# Side-chain swaps in a minibinder against a long-chain-fatty-acid–CoA ligase

The target was a long-chain-fatty-acid–CoA ligase from Pseudomonas, possibly a single domain of it.

Target sequence: MDREDGFAPHIGKPVGNTQFYLLDEQQQPVPLGVPGEIYIGGAGVARGYLNRDDLTAERFLQDPFATTPNARMYRTGDLGRYLPDGNIEYLGRNDDQVKIRGFRIELGEIDARLAKHPAVHEAVVTAREDIPGDKRLVAYYTVRSMDAEPAIDSLRGWLLGQLPAYMVPVAYVRLDALPLTPNGKLDRKALPAPDGGALISRGFEAPQGETETLIAEIWQTLLGIAQVGRHDHFFELGGHSLLAVSLMERMRQEGLEADVRALFEHPTLSEYAATTERMEIVL

Starting binder sequence: SEMMKKVLLAEIDYLKDVYIDKNPDIHKEFVEAYDLAYKLKITDEEHKELFEKMDVIYMLALEGKEENLPEILYTAKKVVKKLKKIEKKQQ

A model of the two together, with the target as the first chain:
Amino acid sequence: MDREDGFAPHIGKPVGNTQFYLLDEQQQPVPLGVPGEIYIGGAGVARGYLNRDDLTAERFLQDPFATTPNARMYRTGDLGRYLPDGNIEYLGRNDDQVKIRGFRIELGEIDARLAKHPAVHEAVVTAREDIPGDKRLVAYYTVRSMDAEPAIDSLRGWLLGQLPAYMVPVAYVRLDALPLTPNGKLDRKALPAPDGGALISRGFEAPQGETETLIAEIWQTLLGIAQVGRHDHFFELGGHSLLAVSLMERMRQEGLEADVRALFEHPTLSEYAATTERMEIVL
Amino acid sequence: SEMMKKVLLAEIDYLKDVYIDKNPDIHKEFVEAYDLAYKLKITDEEHKELFEKMDVIYMLALEGKEENLPEILYTAKKVVKKLKKIEKKQQ
């Protein structure tokens, strides 16, 4: 019996005449292969949670897709997508998700993967907005042994092997212990802001030449990173298109001229710098 | 702003070329998105909304997984739909 065939672990058992909907954020159906939140409709969905009108109102909504008036649909809180064979692939819970630059990110998935690293004892990932308007993923971890503290590149590589790049934290902060409230729960407000030593640098090699050095300084300022190496990737460091607008404006102010498209096509510092020229003075 | 338009067009143009020989449906959406974005006057707020969608597509494309193609296509169609709404406002 395949436990992923049913939605029973996350949903009460459906009564007959059920319909499955995979819906986007506007509660519109998504096509085959596109992630959506799983809703259950049909004649048997009229029931709520016993003595929990607040949960009932949150989870049981009007069903706009049913032919029966006043039909209800149940919001499961699960994410899924239709596969070509018609089955639904389970993609996780929606409860722990944050939204960063258009991505829905399940923080609990990152926590779980990082905690399985051999050198890591406990891990938590949070979205921080230390610069207004700029949410970034930061990992906090404790180690199993002081003598076997992992390199940041080891932690990042561990996560990159299992998760898409947009889910991989940009900063890794080692703590002696995760801070707890008096109730024994994680005290997220006590988590320190990352400093320059917590930020990832992919196999650091210093910028080479005046152009790489100047662009690296601009990246450091815009990205809030103490040190950018020549192999670092603008978008892996937390760059995005709106920040690219600022980058192009700053480069022009410094007398640099580069094809805007080249940032998307050649996003590492050394590659991008190679496409960049200093503006010439014409007599 | 003019720089927002340059960045939007550059991102669309790059992705258009990524998919020209890999996925004709995705490529077609980016051709249409480019043509619309090129001719329209797009506010800064509208650029920010478009950037969010385009950045999702870009990062999915960077990952390079075939299982991402349906989401890339769906999101590209949402970009074209948004641009068509902007076009209607200007007519």

All structures and outcomes below were predicted by computation, and none was measured in a laboratory.

Candidate 1. E11Q+K53I+V56K was made on the starting binder, the initial template. Binder E11 had hydrogen-bonded to target S241 and lain against F264, V56 had touched target G102 and F103, and K53 had no stable contact. For binding to the target, the combination was predicted to be beneficial, and it became the template. Q11 kept the glutamate's contacts, K56 touched G102, and I53 stayed off the interface. A neutral amide may be easier to bury beside F264 than a carboxylate, but no swap was tested alone.

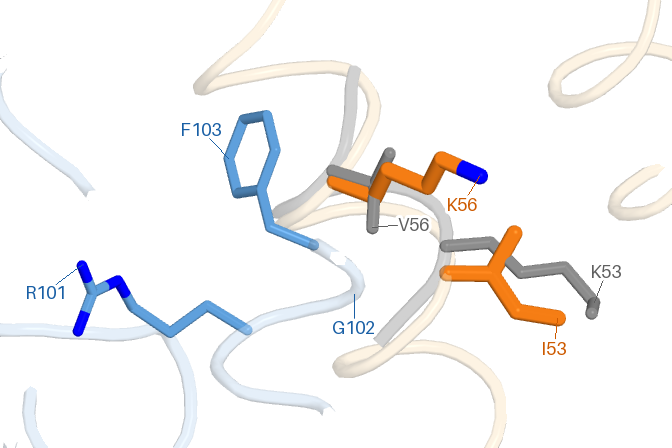
Binder swaps V56K and K53I with target R101, G102 and F103, showing old side chains in gray, new ones in orange and target residues in blue. The close-ups each come from a single predicted structure, whose polar contacts are dashed; the text follows the consensus of the predictions, so the two can differ.

Candidate 2. E71I replaced a helix 4 glutamate that rested on target P35. With this swap, predicted binding went up, and the candidate became the template. I71 also rested on P35, while binder E63 gained a hydrogen bond to the backbone of target A165. A nonpolar side chain probably suited the proline ring better than a charged one.

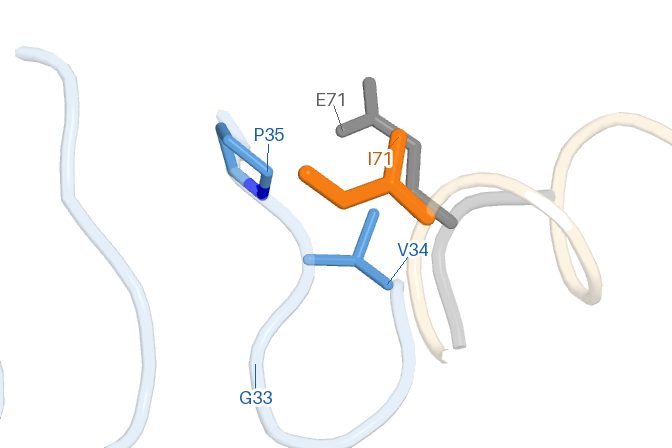
E71I with target G33, V34 and P35.

Candidate 3. V7E changed a helix 1 valine nestled among target S241, A244, V245, V260 and F264. The swap probably impaired binding severely, according to the prediction, and was discarded. E7 reached only V245, which binder M4 no longer touched. This largely hydrophobic pocket presumably could not compensate a carboxylate for the water it would have to shed.

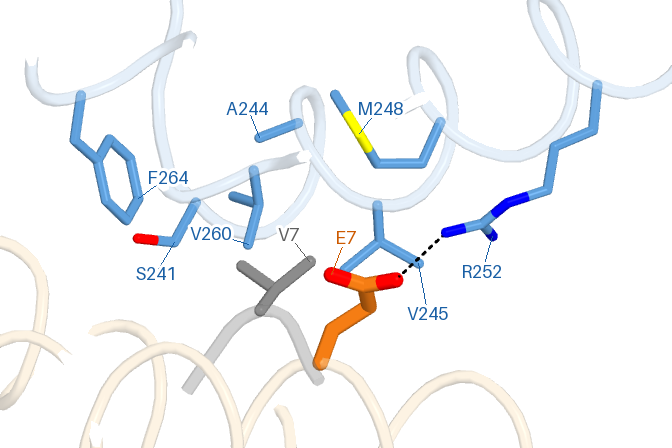
V7E with target S241, A244, V245, M248, R252, V260 and F264.

Candidate 4. In M3F+D17K+E63F, binder M3 had contacted target V245 and M248, D17 had formed a salt bridge with R261, and E63 had met P164 and the A165 backbone. For predicted binding, the set was strongly detrimental, and the template stood. The binder shifted on the target: F3 lay against M248, E249 and R252, K17 paired with E265, and F63 met A165 and E236. Binder Y14, M59 and I71 lost target R261, F103 and P35, respectively. The new salt bridge evidently did not offset the disruption, which could not be assigned to one swap.

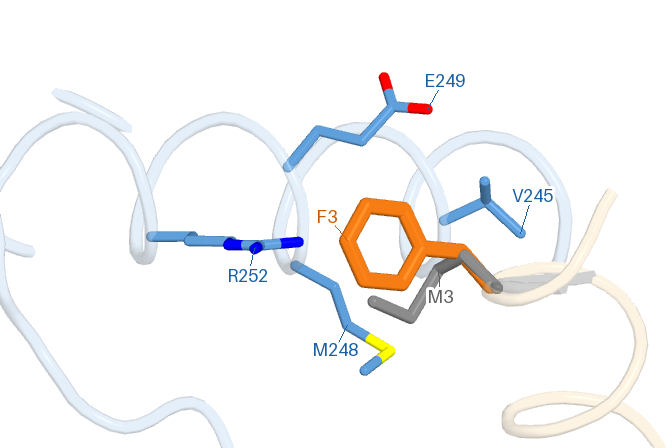
M3F with target V245, M248, E249 and R252, the old binder overlaid on the new pose.

Candidate 5. M3I+L60Y+P70M altered binder M3, which touched target V245 and M248, L60, which touched F103 and Y166, and P70, which grazed L32 and V34. The swaps probably made little difference to modelled binding and were not kept. I3 retained V245 and traded M248 for E249, Y60 kept the leucine's partners, and M70 remained peripheral. Largely equivalent packing may explain the result.

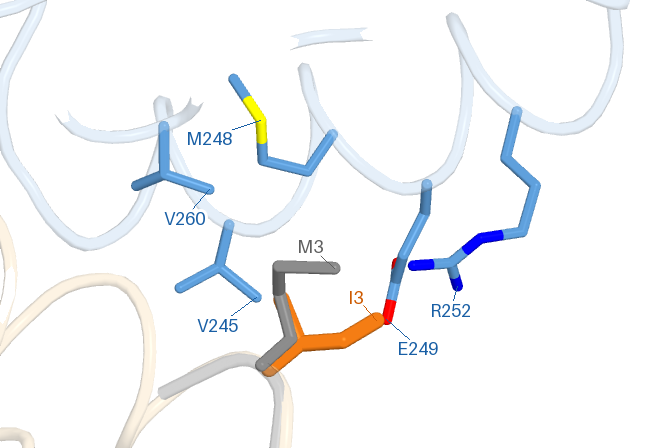
M3I with target V245, M248, E249, R252 and V260.

Candidate 6. M3F+D13Y+F51Y changed binder M3 beside target V245 and M248, D13 in its salt bridge with R261, and F51 against S241, L242 and V245. Predicted binding to the target suffered greatly, and the template stood. Y51 kept the same neighbors, but F3 left V245 for E249 and R252. Y13 touched R261 without pairing charges, and binder Y14 lost that arginine. Since candidate 4 also combined F3 with a lost R261 salt bridge, either feature could have been responsible.

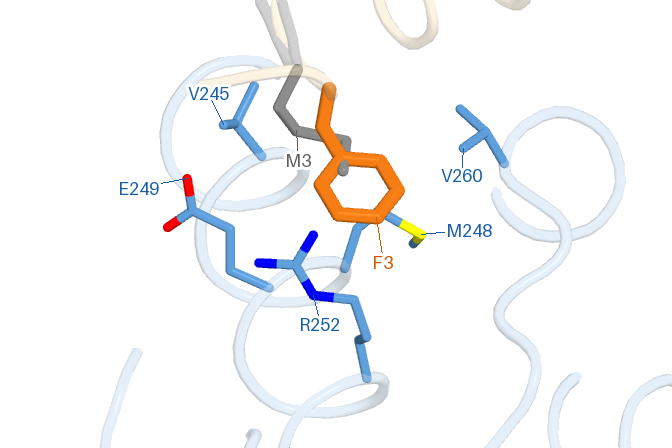
M3F with target V245, M248, E249, R252 and V260.

Candidate 7. I71V shortened the binder side chain resting on target P35. Computed binding stayed about where it was, and isoleucine was retained. V71 only brushed G33, V34 and P35. Together with candidate 2, this suggested that replacing the glutamate with something nonpolar mattered more than a close fit.

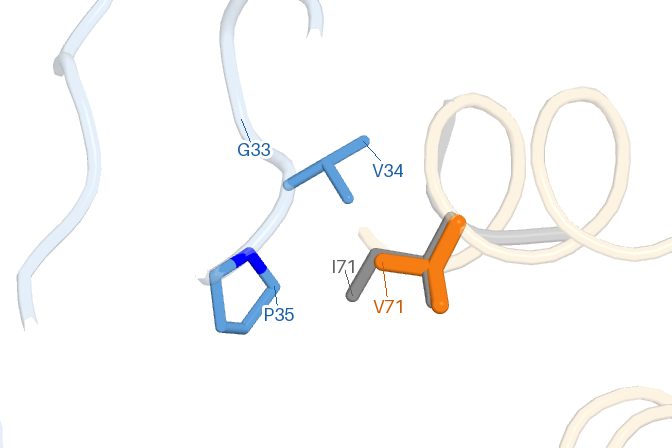
I71V with target G33, V34 and P35.

Candidate 8. A10G+D13T+K56A changed binder A10, which sat against target V260, R261 and F264, D13, which paired with R261, and K56, which touched G102 and F103 in the template. The set was predicted to impair binding and was dropped. G10 made only faint contact, T13 touched R261 without a salt bridge, and A56 met R101 and F103. Binder Y14 lost target R261, and M59 lost F103. The missing methyl group, the missing charge and glycine's tendency to loosen helices were all plausible causes.

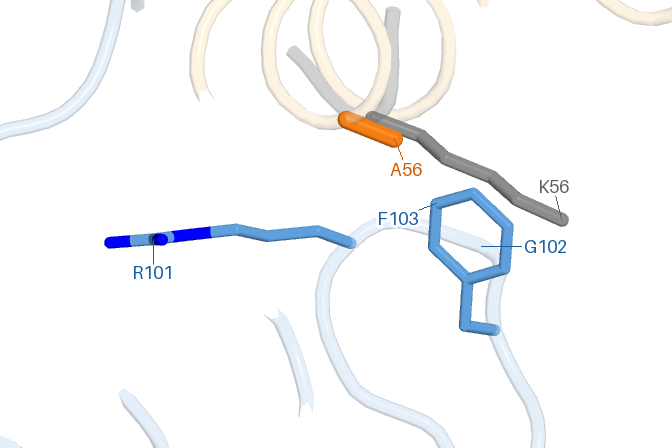
K56A with target R101, G102 and F103.

Candidate 9. L60Y alone enlarged the helix 3 leucine lying against target F103 and Y166. For binding to the target, it was computed to be neutral, and it was not adopted. Unlike in candidate 5, Y60 held no stable contact, while binder M59 picked up target Y166 and L62 reached H233. Neighboring residues may have compensated, leaving little dependent on position 60.

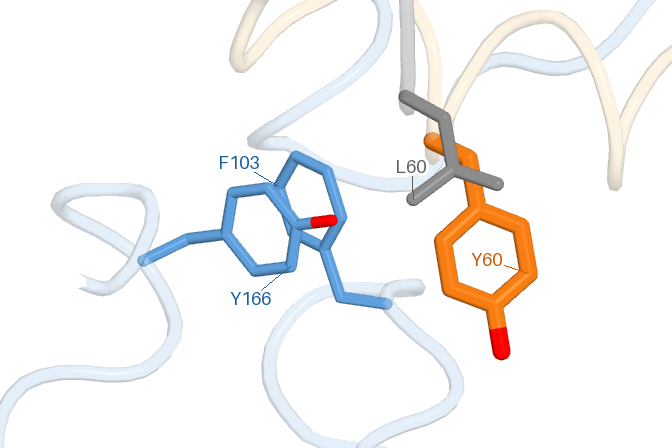
L60Y with target F103 and Y166.

Candidate 10. E63N replaced the binder glutamate that touched target P164 and hydrogen-bonded to the A165 backbone. Predicted binding held roughly steady, and the template was unchanged. N63 merely skimmed L163 and P164. The hydrogen bond therefore seemed dispensable, and was unlikely to explain the gain in candidate 2.

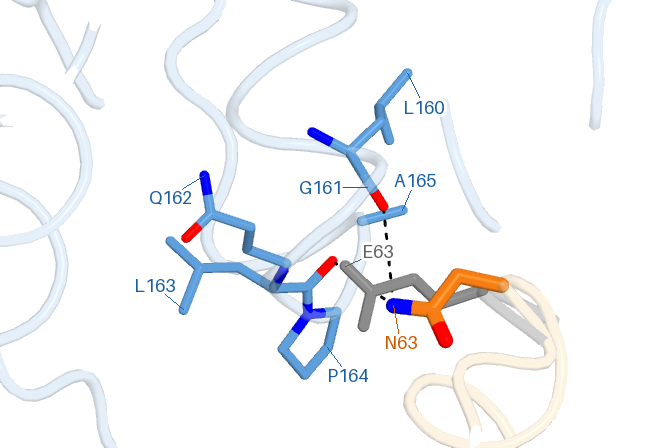
E63N with target L160, G161, Q162, L163, P164 and A165.

Candidate 11. D13Q+Y14W+F51Q altered binder D13, paired with target R261, Y14, set against R261, F264 and E265, and F51, which covered S241, L242 and V245. The combination probably weakened binding, as modelled, and was discarded. Q13 touched R261 without a salt bridge, W14 lost R261, and Q51 kept only S241. Binder M4, V7 and Q11 also lost contacts along the target helix bearing S241. Both charge pairing and hydrophobic cover had diminished, so the cost may have been shared.

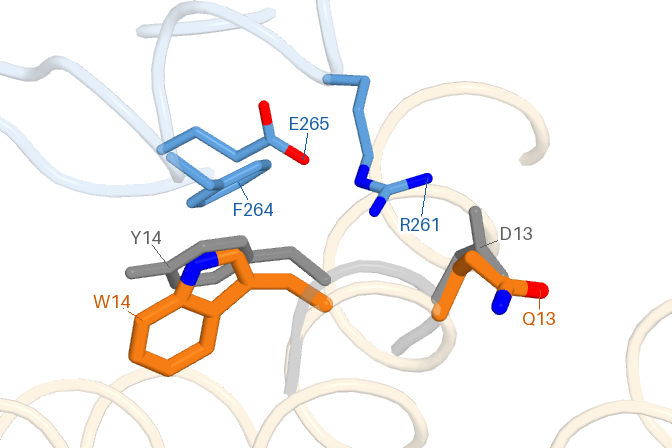
Y14W and D13Q with target R261, F264 and E265.

Candidate 12. Y14F removed the hydroxyl from the binder ring lying against target R261, F264 and E265. For predicted binding, the swap was neutral, and tyrosine was retained. F14 kept the same partners, implying that the ring supplied the useful contact.

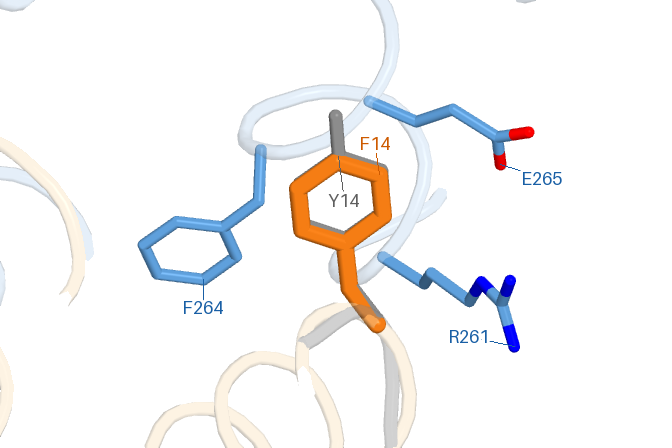
Y14F with target R261, F264 and E265.

Candidate 13. P70Q replaced the helix 4 proline that grazed target L32 and V34. Modelled binding hardly moved, and the swap was not kept. Q70 lightly touched P31, L32 and V34, probably too loosely for its polarity to matter.

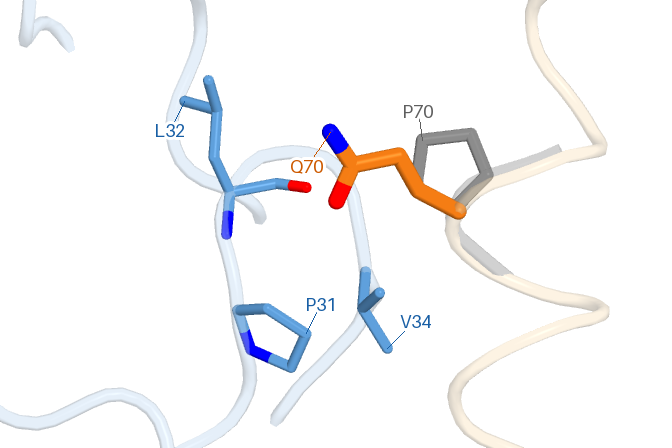
P70Q with target P31, L32 and V34.

Candidate 14. P70L put leucine at the same binder position, on the fringe of target L32 and V34. It probably made no real difference to predicted binding, and proline stayed. L70 only skimmed L32, G33 and V34. Like methionine and glutamine, it apparently found no pocket to fill.

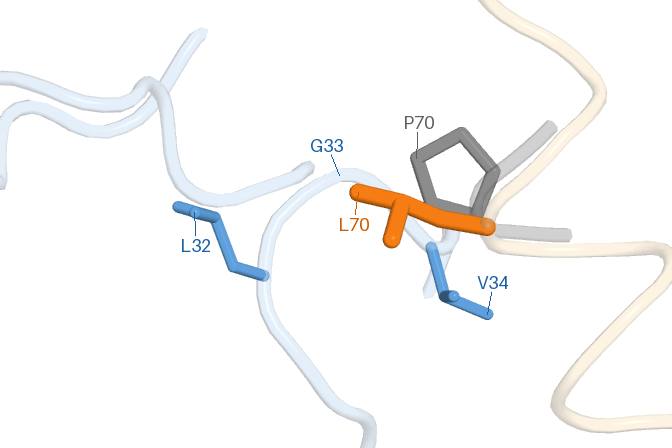
P70L with target L32, G33 and V34.

Candidate 15. D35N neutralized a binder aspartate in helix 2 that had no stable target contact. For binding to the target, it was predicted to be neutral, and it was not adopted. N35 likewise stayed off the interface, which probably explained the result.

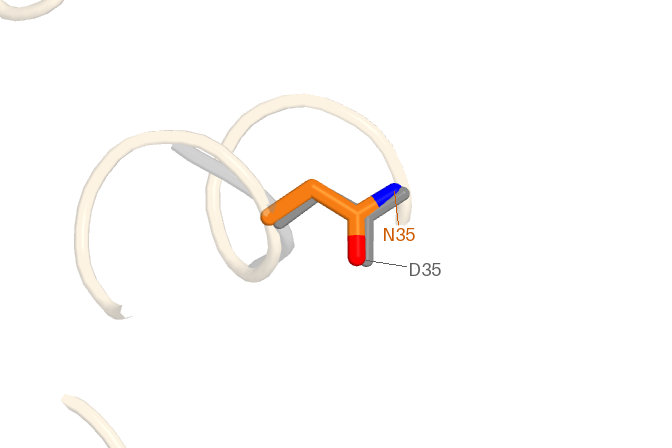
D35N, with no target residue close enough to be drawn.

The best design was candidate 2, carrying E11Q+K53I+V56K+E71I. Its interface was modelled with confidence, and its predicted binding was far better than that of the starting binder.

Final binder sequence: SEMMKKVLLAQIDYLKDVYIDKNPDIHKEFVEAYDLAYKLKITDEEHKELFEIMDKIYMLALEGKEENLPIILYTAKKVVKKLKKIEKKQQ

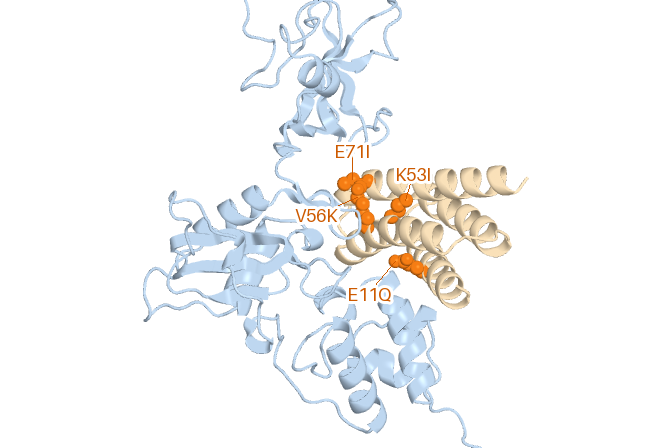
The final complex, with the target in pale blue, the binder in pale orange and side chains differing from the start as orange spheres.

The predictions favored hydrophobic cover of the target surface formed by L242, A244, V245, M248, V260 and F264, supplied by binder M3, M4, V7, A10, Y14, F51 and Y58. Position 7 gave the clearest evidence, with valine strongly preferred to glutamate. Position 14 accepted tyrosine or phenylalanine. Binder Q11 and D55 hydrogen-bonded to target S241, and Y58 to the F264 backbone, although D55 and Y58 were never varied.

Around this core, the predictions favored keeping acidic D13 and D17 opposite target R261, and an aliphatic residue at binder position 71 near target P35. Every candidate that removed an R261 salt bridge fared worse, though each carried other swaps. The same caveat applied to F3, G10, W14 and Q51 in the binder, which appeared only in poorer combinations and would be prudent to avoid. Binder positions 35, 60, 63 and 70 tolerated the single swaps tried but offered no predicted gain.